The target is a DUF4326 domain-containing protein.

Target sequence: MSSTEPRLLNARKVGRPNGPVYIGRPSEWGNPFEAGRDGTRDEVIDKFEVWFRSDPGRVARAKRLLKGKDLLCWCAPKRCHGEVLLRIANEE

Starting minibinder sequence: SEEEFFNLMFRFAEAADKHMKSFTAIYNRYAKKAKYPAEAAKNAVKEIMGTFLGVDASKVSDASISEMADFLMDEIEDYEKKLNQ

Modelled complex:
Amino acid sequence: MSSTEPRLLNARKVGRPNGPVYIGRPSEWGNPFEAGRDGTRDEVIDKFEVWFRSDPGRVARAKRLLKGKDLLCWCAPKRCHGEVLLRIANEE
Amino acid sequence: SEEEFFNLMFRFAEAADKHMKSFTAIYNRYAKKAKYPAEAAKNAVKEIMGTFLGVDASKVSDASISEMADFLMDEIEDYEKKLNQ
Repeated sequence: MSSTEPRLLNARKVGRPNGPVYIGRPSEWGNPFEAGRDGTRDEVIDKFEVWFRSDPGRVARAKRLLKGKDLLCWCAPKRCHGEVLLRIANEE
Repeated sequence: SEEEFFNLMFRFAEAADKHMKSFTAIYNRYAKKAKYPAEAAKNAVKEIMGTFLGVDASKVSDASISEMADFLMDEIEDYEKKLNQ
């Protein structure tokens, strides 16, 4: 059975429906780190998590605005910072 | 505006579906001189916007170009995988 948990959706597949929050650049949720310049794809995602968690206000805002919501990107199912945001917004 | 960016991205994605051989060639031309792949991808995106979409890249934010560059690199990776199947 499908889970009712929030998901990371790809705009190329679903378009821009009402409900999901876009988390790619140039939104406030975009990853400020660039692959190649700032490391490998995995390294820039890890840098994003460390940077994001370093500011409690940023974390609190993510929980307030993103908790329980599907998130919209251009990269899923490839790993991206959207998976970090899903975890941060929805964890206790 | 974010709405304008989404429209640009959908147009870019549609063009990619039709022109990946050309997109890959443009990327590879920039990759010969680039310090890292994202630099080549950003330059390729700027050229593609002009050539395929009629969009002046100077009017598109750097953050938007970086997002499009990441999209392009993913599309090239997928395209090359299909060529090897």

All structures and binding outcomes here are computed predictions, and none has been measured.

## Round 1: M9Q

M9, in the binder's first helix, rests against the target's W74. How does swapping it for glutamine change affinity for the target?

Result: It probably lowers it, by the prediction. Q9 still meets W74, and binder F10 gains target A11, but binder E67 and F71 both lose touch with W74. A polar amide is likely a poorer partner than methionine for the tryptophan ring. The starting design remains the parent, the best design so far and the one that receives the next swap.

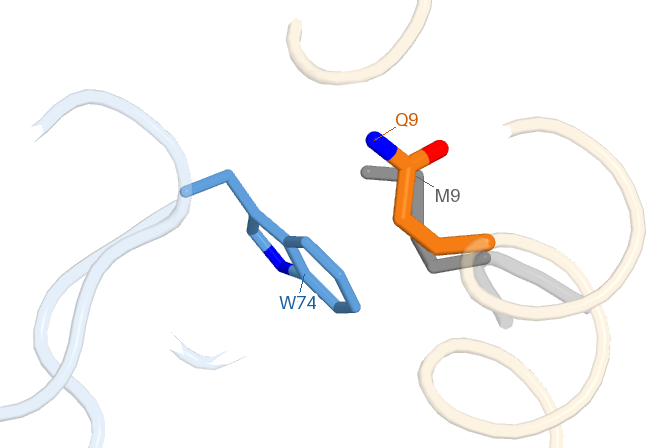
M9Q beside target W74, with the old side chain in gray, the new one in orange and target residues in blue. Dashes in these pictures mark polar contacts in a single prediction; the discussion ignores those that don't recur across predictions.

## Round 2: F10H

Next along the helix, binder F10 lies against target G15 and W74. Does the F10H variant hold on to the target more tightly?

Result: Seemingly not; its predicted grip loosens. H10 keeps W74 but gives up G15. Elsewhere, binder F6 picks up target A11, while binder F71 leaves W74. The smaller, more polar ring probably covers this patch less well.

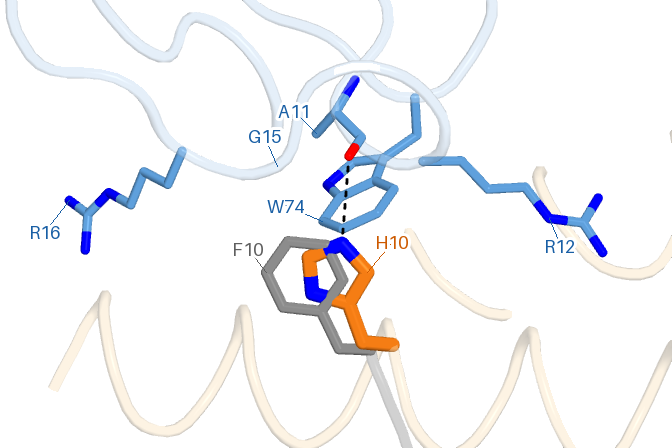
F10H among target A11, R12, G15, R16 and W74.

## Round 3: F10E

Now a negative charge replaces that same phenyl ring beside target G15 and W74. Does F10E undermine what the parent already does well?

Result: Yes, it undermines predicted binding. E10 finds no lasting partner on the target, binder F5 loses target Y22, and binder F71 loses W74. Together with histidine, this suggests that position 10 needs a sizeable nonpolar surface.

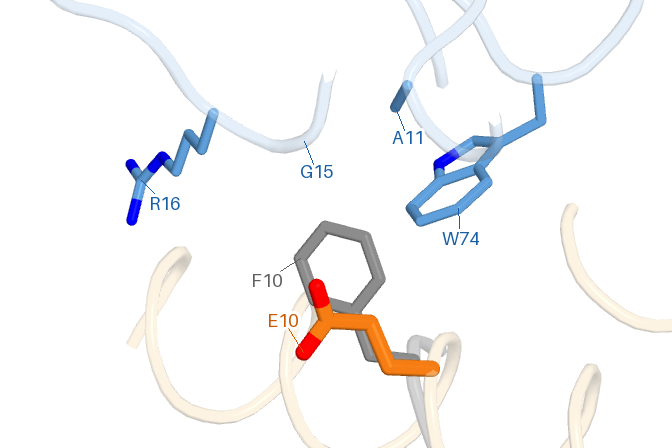
F10E with target A11, G15, R16 and W74.

## Round 4: F71I

In the binder's third helix, F71 touches target R12 and W74. Isoleucine is also hydrophobic, but branched and smaller. Does F71I improve complementarity at the interface?

Result: No, computed binding is about unchanged, and the parent stays. I71 keeps W74 and lets go of R12. Binder F10 gains target A11, while binder E2 and F6 lose target Y22 and L72, respectively. A nonpolar side chain seems to be enough here, even without a ring.

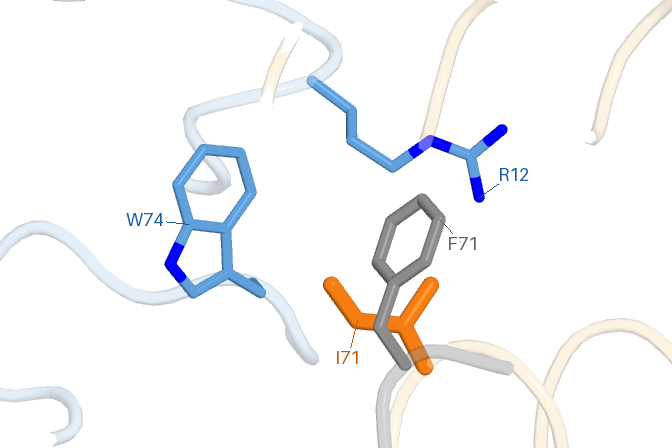
F71I next to target R12 and W74.

## Round 5: D70Y

Binder D70, also in the third helix, forms a salt bridge with target R25. Relative to the parent, is the D70Y variant a tighter or a looser binder?

Result: Looser, as modelled. Y70 lies against target R25, E34 and A35 and hydrogen-bonds to the A35 backbone, but the salt bridge is gone, and binder E67 loses target G24. The wider contact apparently cannot make up for the negative charge beside R25.

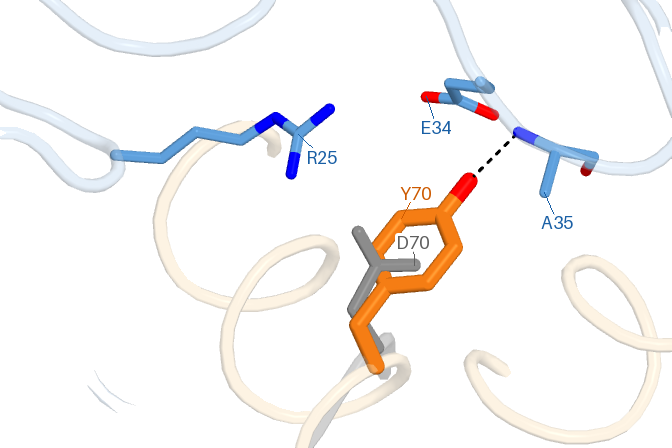
D70Y with target R25, E34 and A35.

## Round 6: M9F

Back in the first helix, an aromatic ring could replace binder M9 against target W74. If M9F were made, would binding suffer?

Result: No, it is predicted to hold steady, and the parent keeps M9. F9 still meets W74, and binder F10 gains target A11. Binder E2 loses target Y22, binder F71 loses W74, and the backbone of binder A13 loses its hydrogen bond to target R12. Since phenylalanine is tolerated and glutamine is not, nonpolar character probably matters more here than shape.

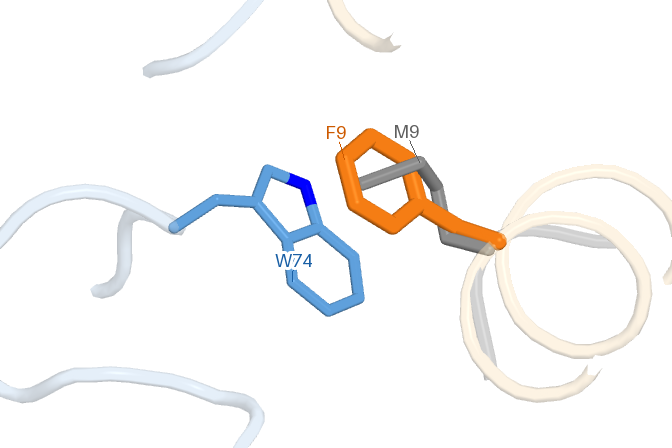
M9F alongside target W74.

## Round 7: D78L

Late in the third helix, the binder's D78 pairs its charge with the target's K78. How does D78L change affinity for the target?

Result: It probably leaves it unchanged, according to the prediction, and the swap is not kept. L78 makes no persistent contact with the target, and the other contacts stay as they are. This salt bridge may be dispensable because binder E77 also pairs with that lysine.

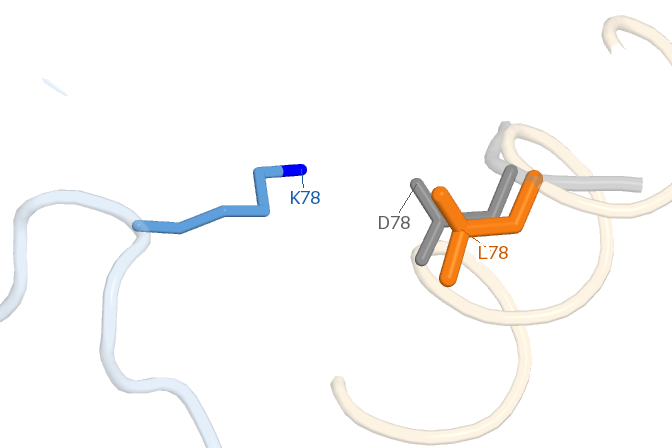
The binder's D78L swap near the target's K78.

## Round 8: E3W

Near the start of the first helix, binder E3 only grazes target R16. Does the much bulkier E3W variant hold on to the target more tightly?

Result: Seemingly not; its modelled grip stays similar, so E3 remains. W3 also just brushes R16. A large hydrophobic side chain presumably offers little where it has so little of the target to cover.

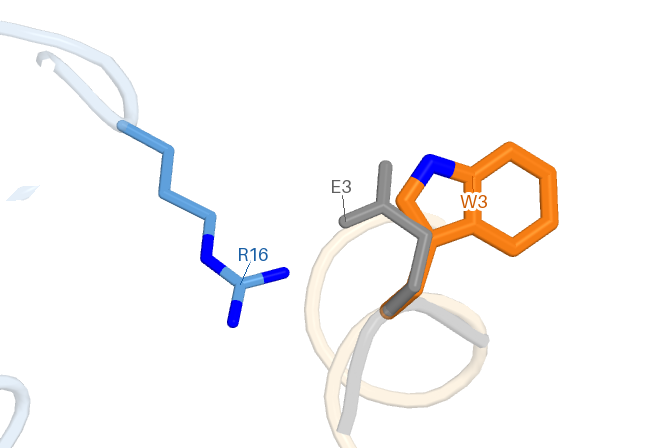
E3W near target R16.

## Round 9: F6D

One turn along, binder F6 sits among target R16, Y22, L72 and W74. Does F6D undermine what the parent already does well?

Result: Yes, the prediction is for weaker binding. D6 forms a salt bridge with R16 but no longer reaches Y22, L72 or W74. Binder E2 stops resting against R16 and Y22, as does binder A13 against target R12, although binder F10 gains target A11. The new charge pair seems poor compensation for vacating a largely hydrophobic patch.

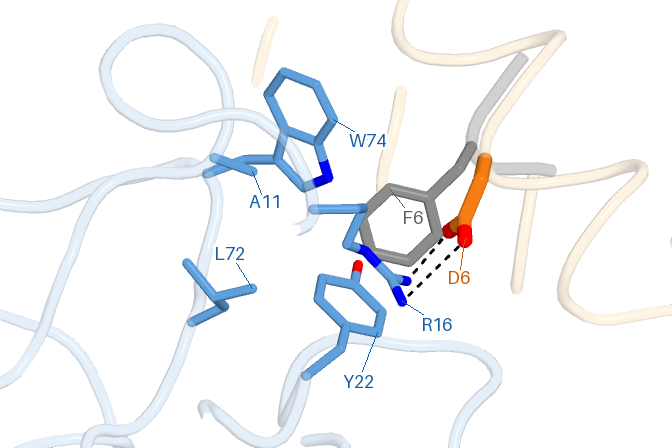
F6D among target A11, R16, Y22, L72 and W74.

## Round 10: E67Y

Binder E67, in the third helix, fits against target G24, R25 and W74. It makes both a salt bridge with R25 and a hydrogen bond to that residue's backbone. Does E67Y improve complementarity at the interface?

Result: No, predicted binding worsens sharply. Y67 touches the same residues but makes neither polar interaction. Binder D70 also loses its salt bridge with R25, and binder A63 leaves target P26. Occupying this space is apparently not enough without a carboxylate placed to hold R25.

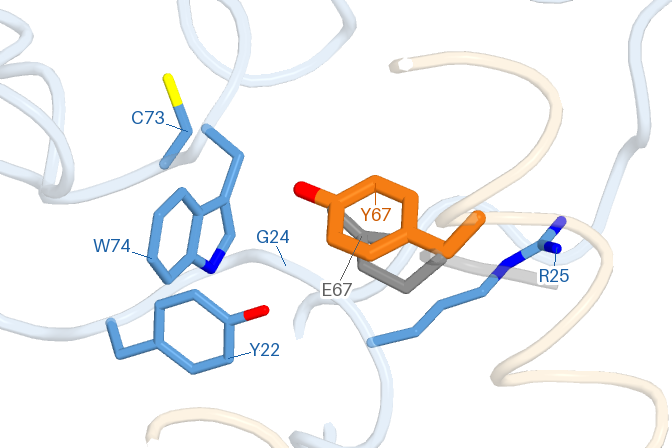
E67Y with target Y22, G24, R25, C73 and W74.

## Round 11: D17E

In the first helix, binder D17 forms a salt bridge with target R12. Glutamate carries the same charge on a longer arm. Is the D17E variant a tighter or a looser binder than the parent?

Result: Neither; computed affinity roughly matches that of the parent, which is retained. E17 preserves the salt bridge and also leans against R12. The flexible arginine can probably accommodate either length.

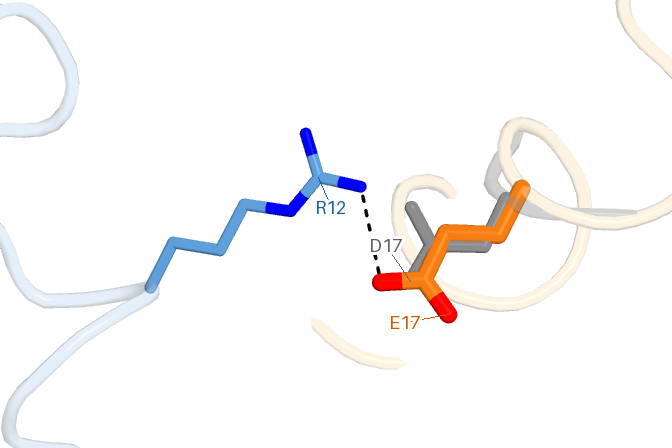
D17E beside target R12.

## Round 12: E67W

Consider binder E67 again, tucked against target G24 and W74 and bonded to R25. If it became tryptophan, would binding suffer?

Result: Yes, binding is predicted to suffer greatly. The variant cannot be placed on the target with confidence, so its contacts cannot explain the outcome. Losing the carboxylate is a plausible cause, as with tyrosine, and the bulky ring may add to the trouble.

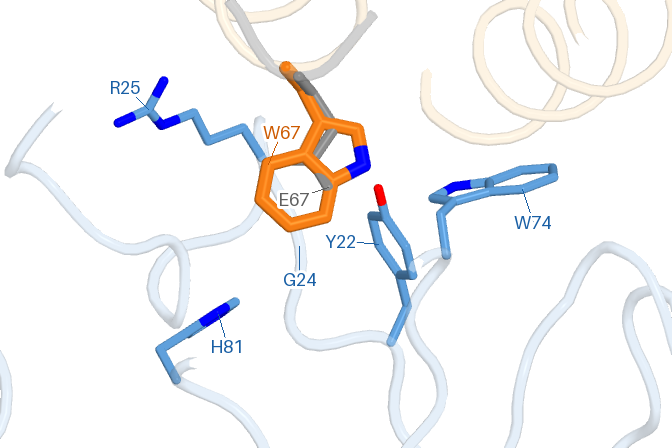
E67W with target Y22, G24, R25, W74 and H81.

## Round 13: A16L

Binder A16, in the first helix, has no regular contact with the target. How does enlarging it to leucine change affinity?

Result: It probably raises it, by the prediction, and the A16L variant becomes the parent. L16 only skims target R12, while the backbone hydrogen bond from binder A13 to R12 disappears. These contacts do not explain the gain. Leucine might help the binder's own helices fit together, but that is conjecture.

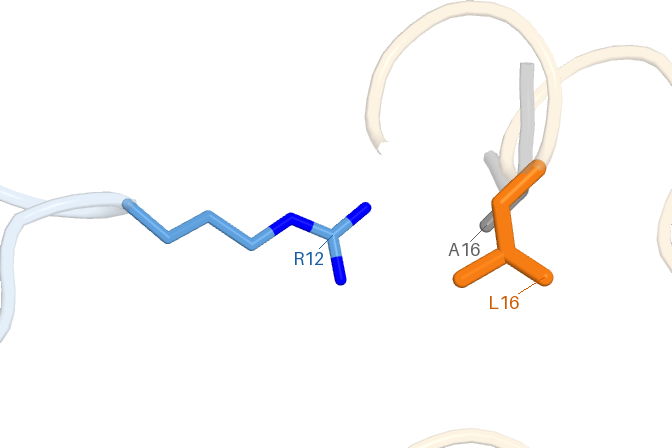
A16L near target R12.

## Round 14: E2M

At the tip of the first helix, binder E2 touches target R16 and Y22 and forms a salt bridge with the arginine. Does adding E2M to the new parent make it hold on more tightly?

Result: Seemingly yes; predicted binding improves, and E2M is carried forward with A16L. M2 gives up R16, keeps Y22 and reaches target P26 and S27. A flexible nonpolar chain probably suits the tyrosine and proline rings well enough to outweigh the lost charge pair.

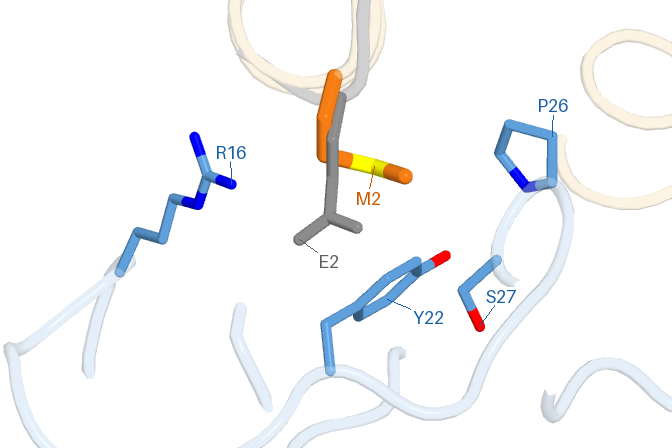
E2M among target R16, Y22, P26 and S27.

## Round 15: A13H

In this parent, A13 of the binder's first helix makes only glancing contact with target R12. Does A13H undermine what the parent already does well?

Result: No, its modelled binding keeps pace, though the swap is not adopted. H13 settles against target R12 and W74. Binder P37 and A38 meet target G36, the latter through a hydrogen bond between backbones. Meanwhile binder F71 loses W74, and target K78 loses its contact with binder D74 and its salt bridge with binder E77. The gains and losses may simply cancel.

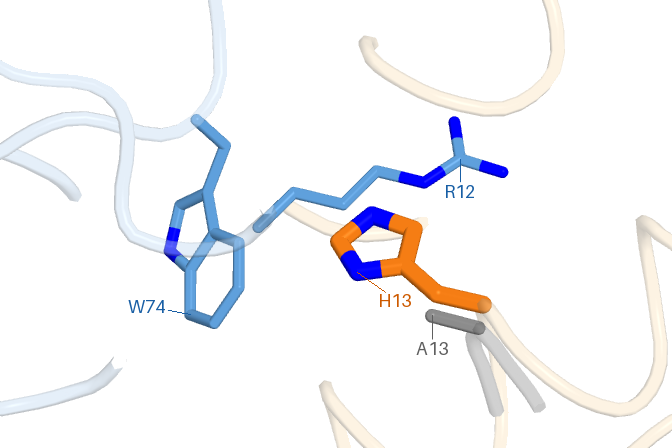
A13H next to target R12 and W74.

## Round 16: E67D

Binder E67 reaches target G24, R25 and W74, holding R25 by both side chain and backbone. Aspartate keeps the charge but is one carbon shorter. Does E67D improve complementarity at the interface?

Result: No, computed binding is far worse. D67 retains G24 and both polar links to R25, and adds a hydrogen bond to target Y22, but it loses W74. Binder M2 gains target R16, and binder S66 gains R25. The contacts hardly account for so large a drop. Taken with the aromatic swaps, it suggests that this site needs glutamate's reach as well as its charge.

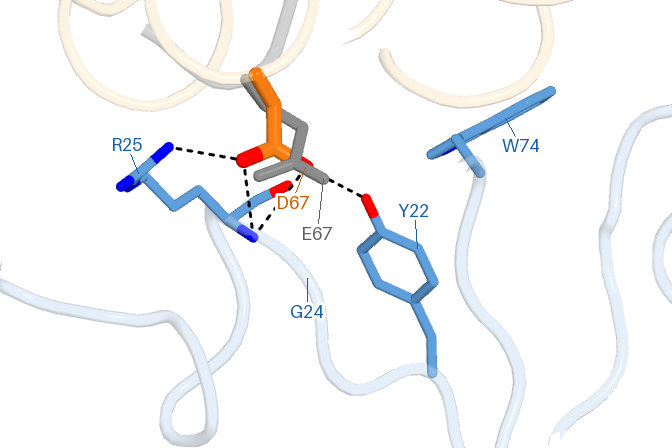
E67D with target Y22, G24, R25 and W74.

## Round 17: E3R

In the current parent, E3 of the binder's first helix forms a salt bridge with target R16. With that charge reversed, is the E3R variant a tighter or a looser binder?

Result: Neither; expected affinity is about the same, and the parent stands. R3 makes only slight contact with R16, while binder M2 now rests against that target residue. As with tryptophan, position 3 appears to contribute little.

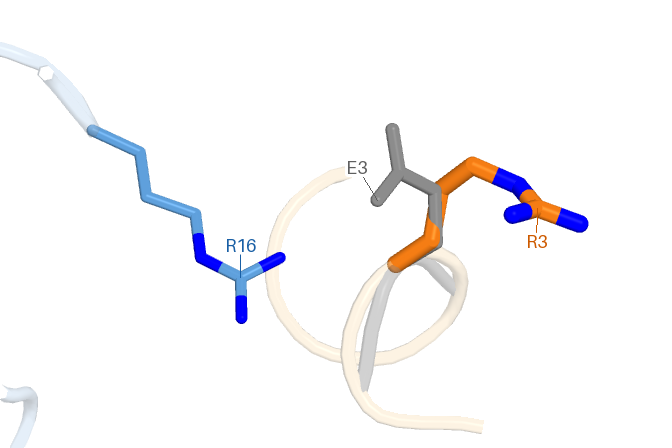
E3R beside target R16.

## Round 18: S66A

Binder S66, in the third helix, only brushes target R25 and E34 in this parent. If S66A removed its hydroxyl, would binding suffer?

Result: No, binding is actually predicted to improve, and the swap is kept. A66 touches the same residues just as lightly. Elsewhere, binder M2 gains target R16, binder P37 meets target G36, and binder A38 forms a backbone-to-backbone hydrogen bond with G36. Alanine favors helices more than serine does and may steady the stretch carrying binder E67, though its own contacts do not explain the gain.

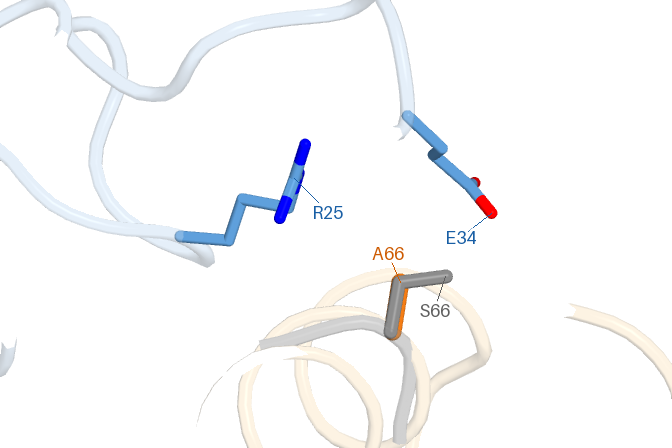
S66A near target R25 and E34.

## What this target wants

The best design overall combines E2M, A16L and S66A. It is predicted to bind far better than the starting design, and its interface is modelled with confidence.

Final sequence: SMEEFFNLMFRFAEALDKHMKSFTAIYNRYAKKAKYPAEAAKNAVKEIMGTFLGVDASKVSDASIAEMADFLMDEIEDYEKKLNQ

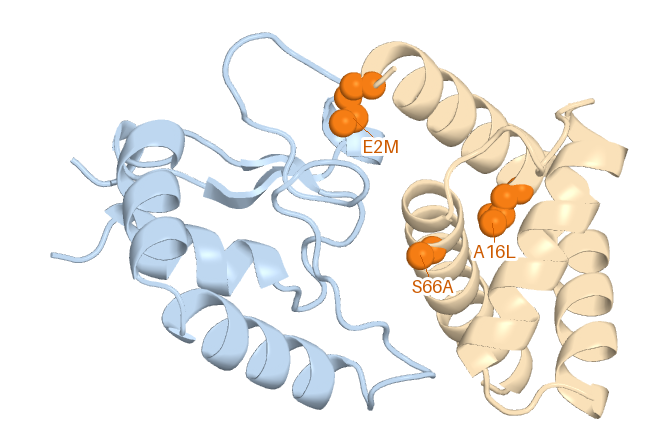
The whole final complex, with the target in pale blue, the binder in pale orange and the side chains changed by E2M, A16L and S66A as orange spheres.

On the binder's first helix, the predictions favor a nonpolar face against the target surface around Y22, P26, L72 and W74. That means phenylalanine at positions 6 and 10, methionine or phenylalanine at 9, and methionine over glutamate at 2. From the third helix, either phenylalanine or isoleucine serves at 71.

They also favor well-placed acids facing target R25: above all glutamate at binder position 67, supported by aspartate at 70. Either acid suits position 17, opposite target R12. Leucine at 16 and alanine at 66 are preferred despite little direct contact, while binder positions 3, 13 and 78 tolerate the swaps tried.

The changes to avoid, on these predictions, are polar or charged replacements at binder positions 6, 9 and 10, trading the acid at 67 or 70 for an aromatic ring, and shortening binder E67 even with its charge preserved.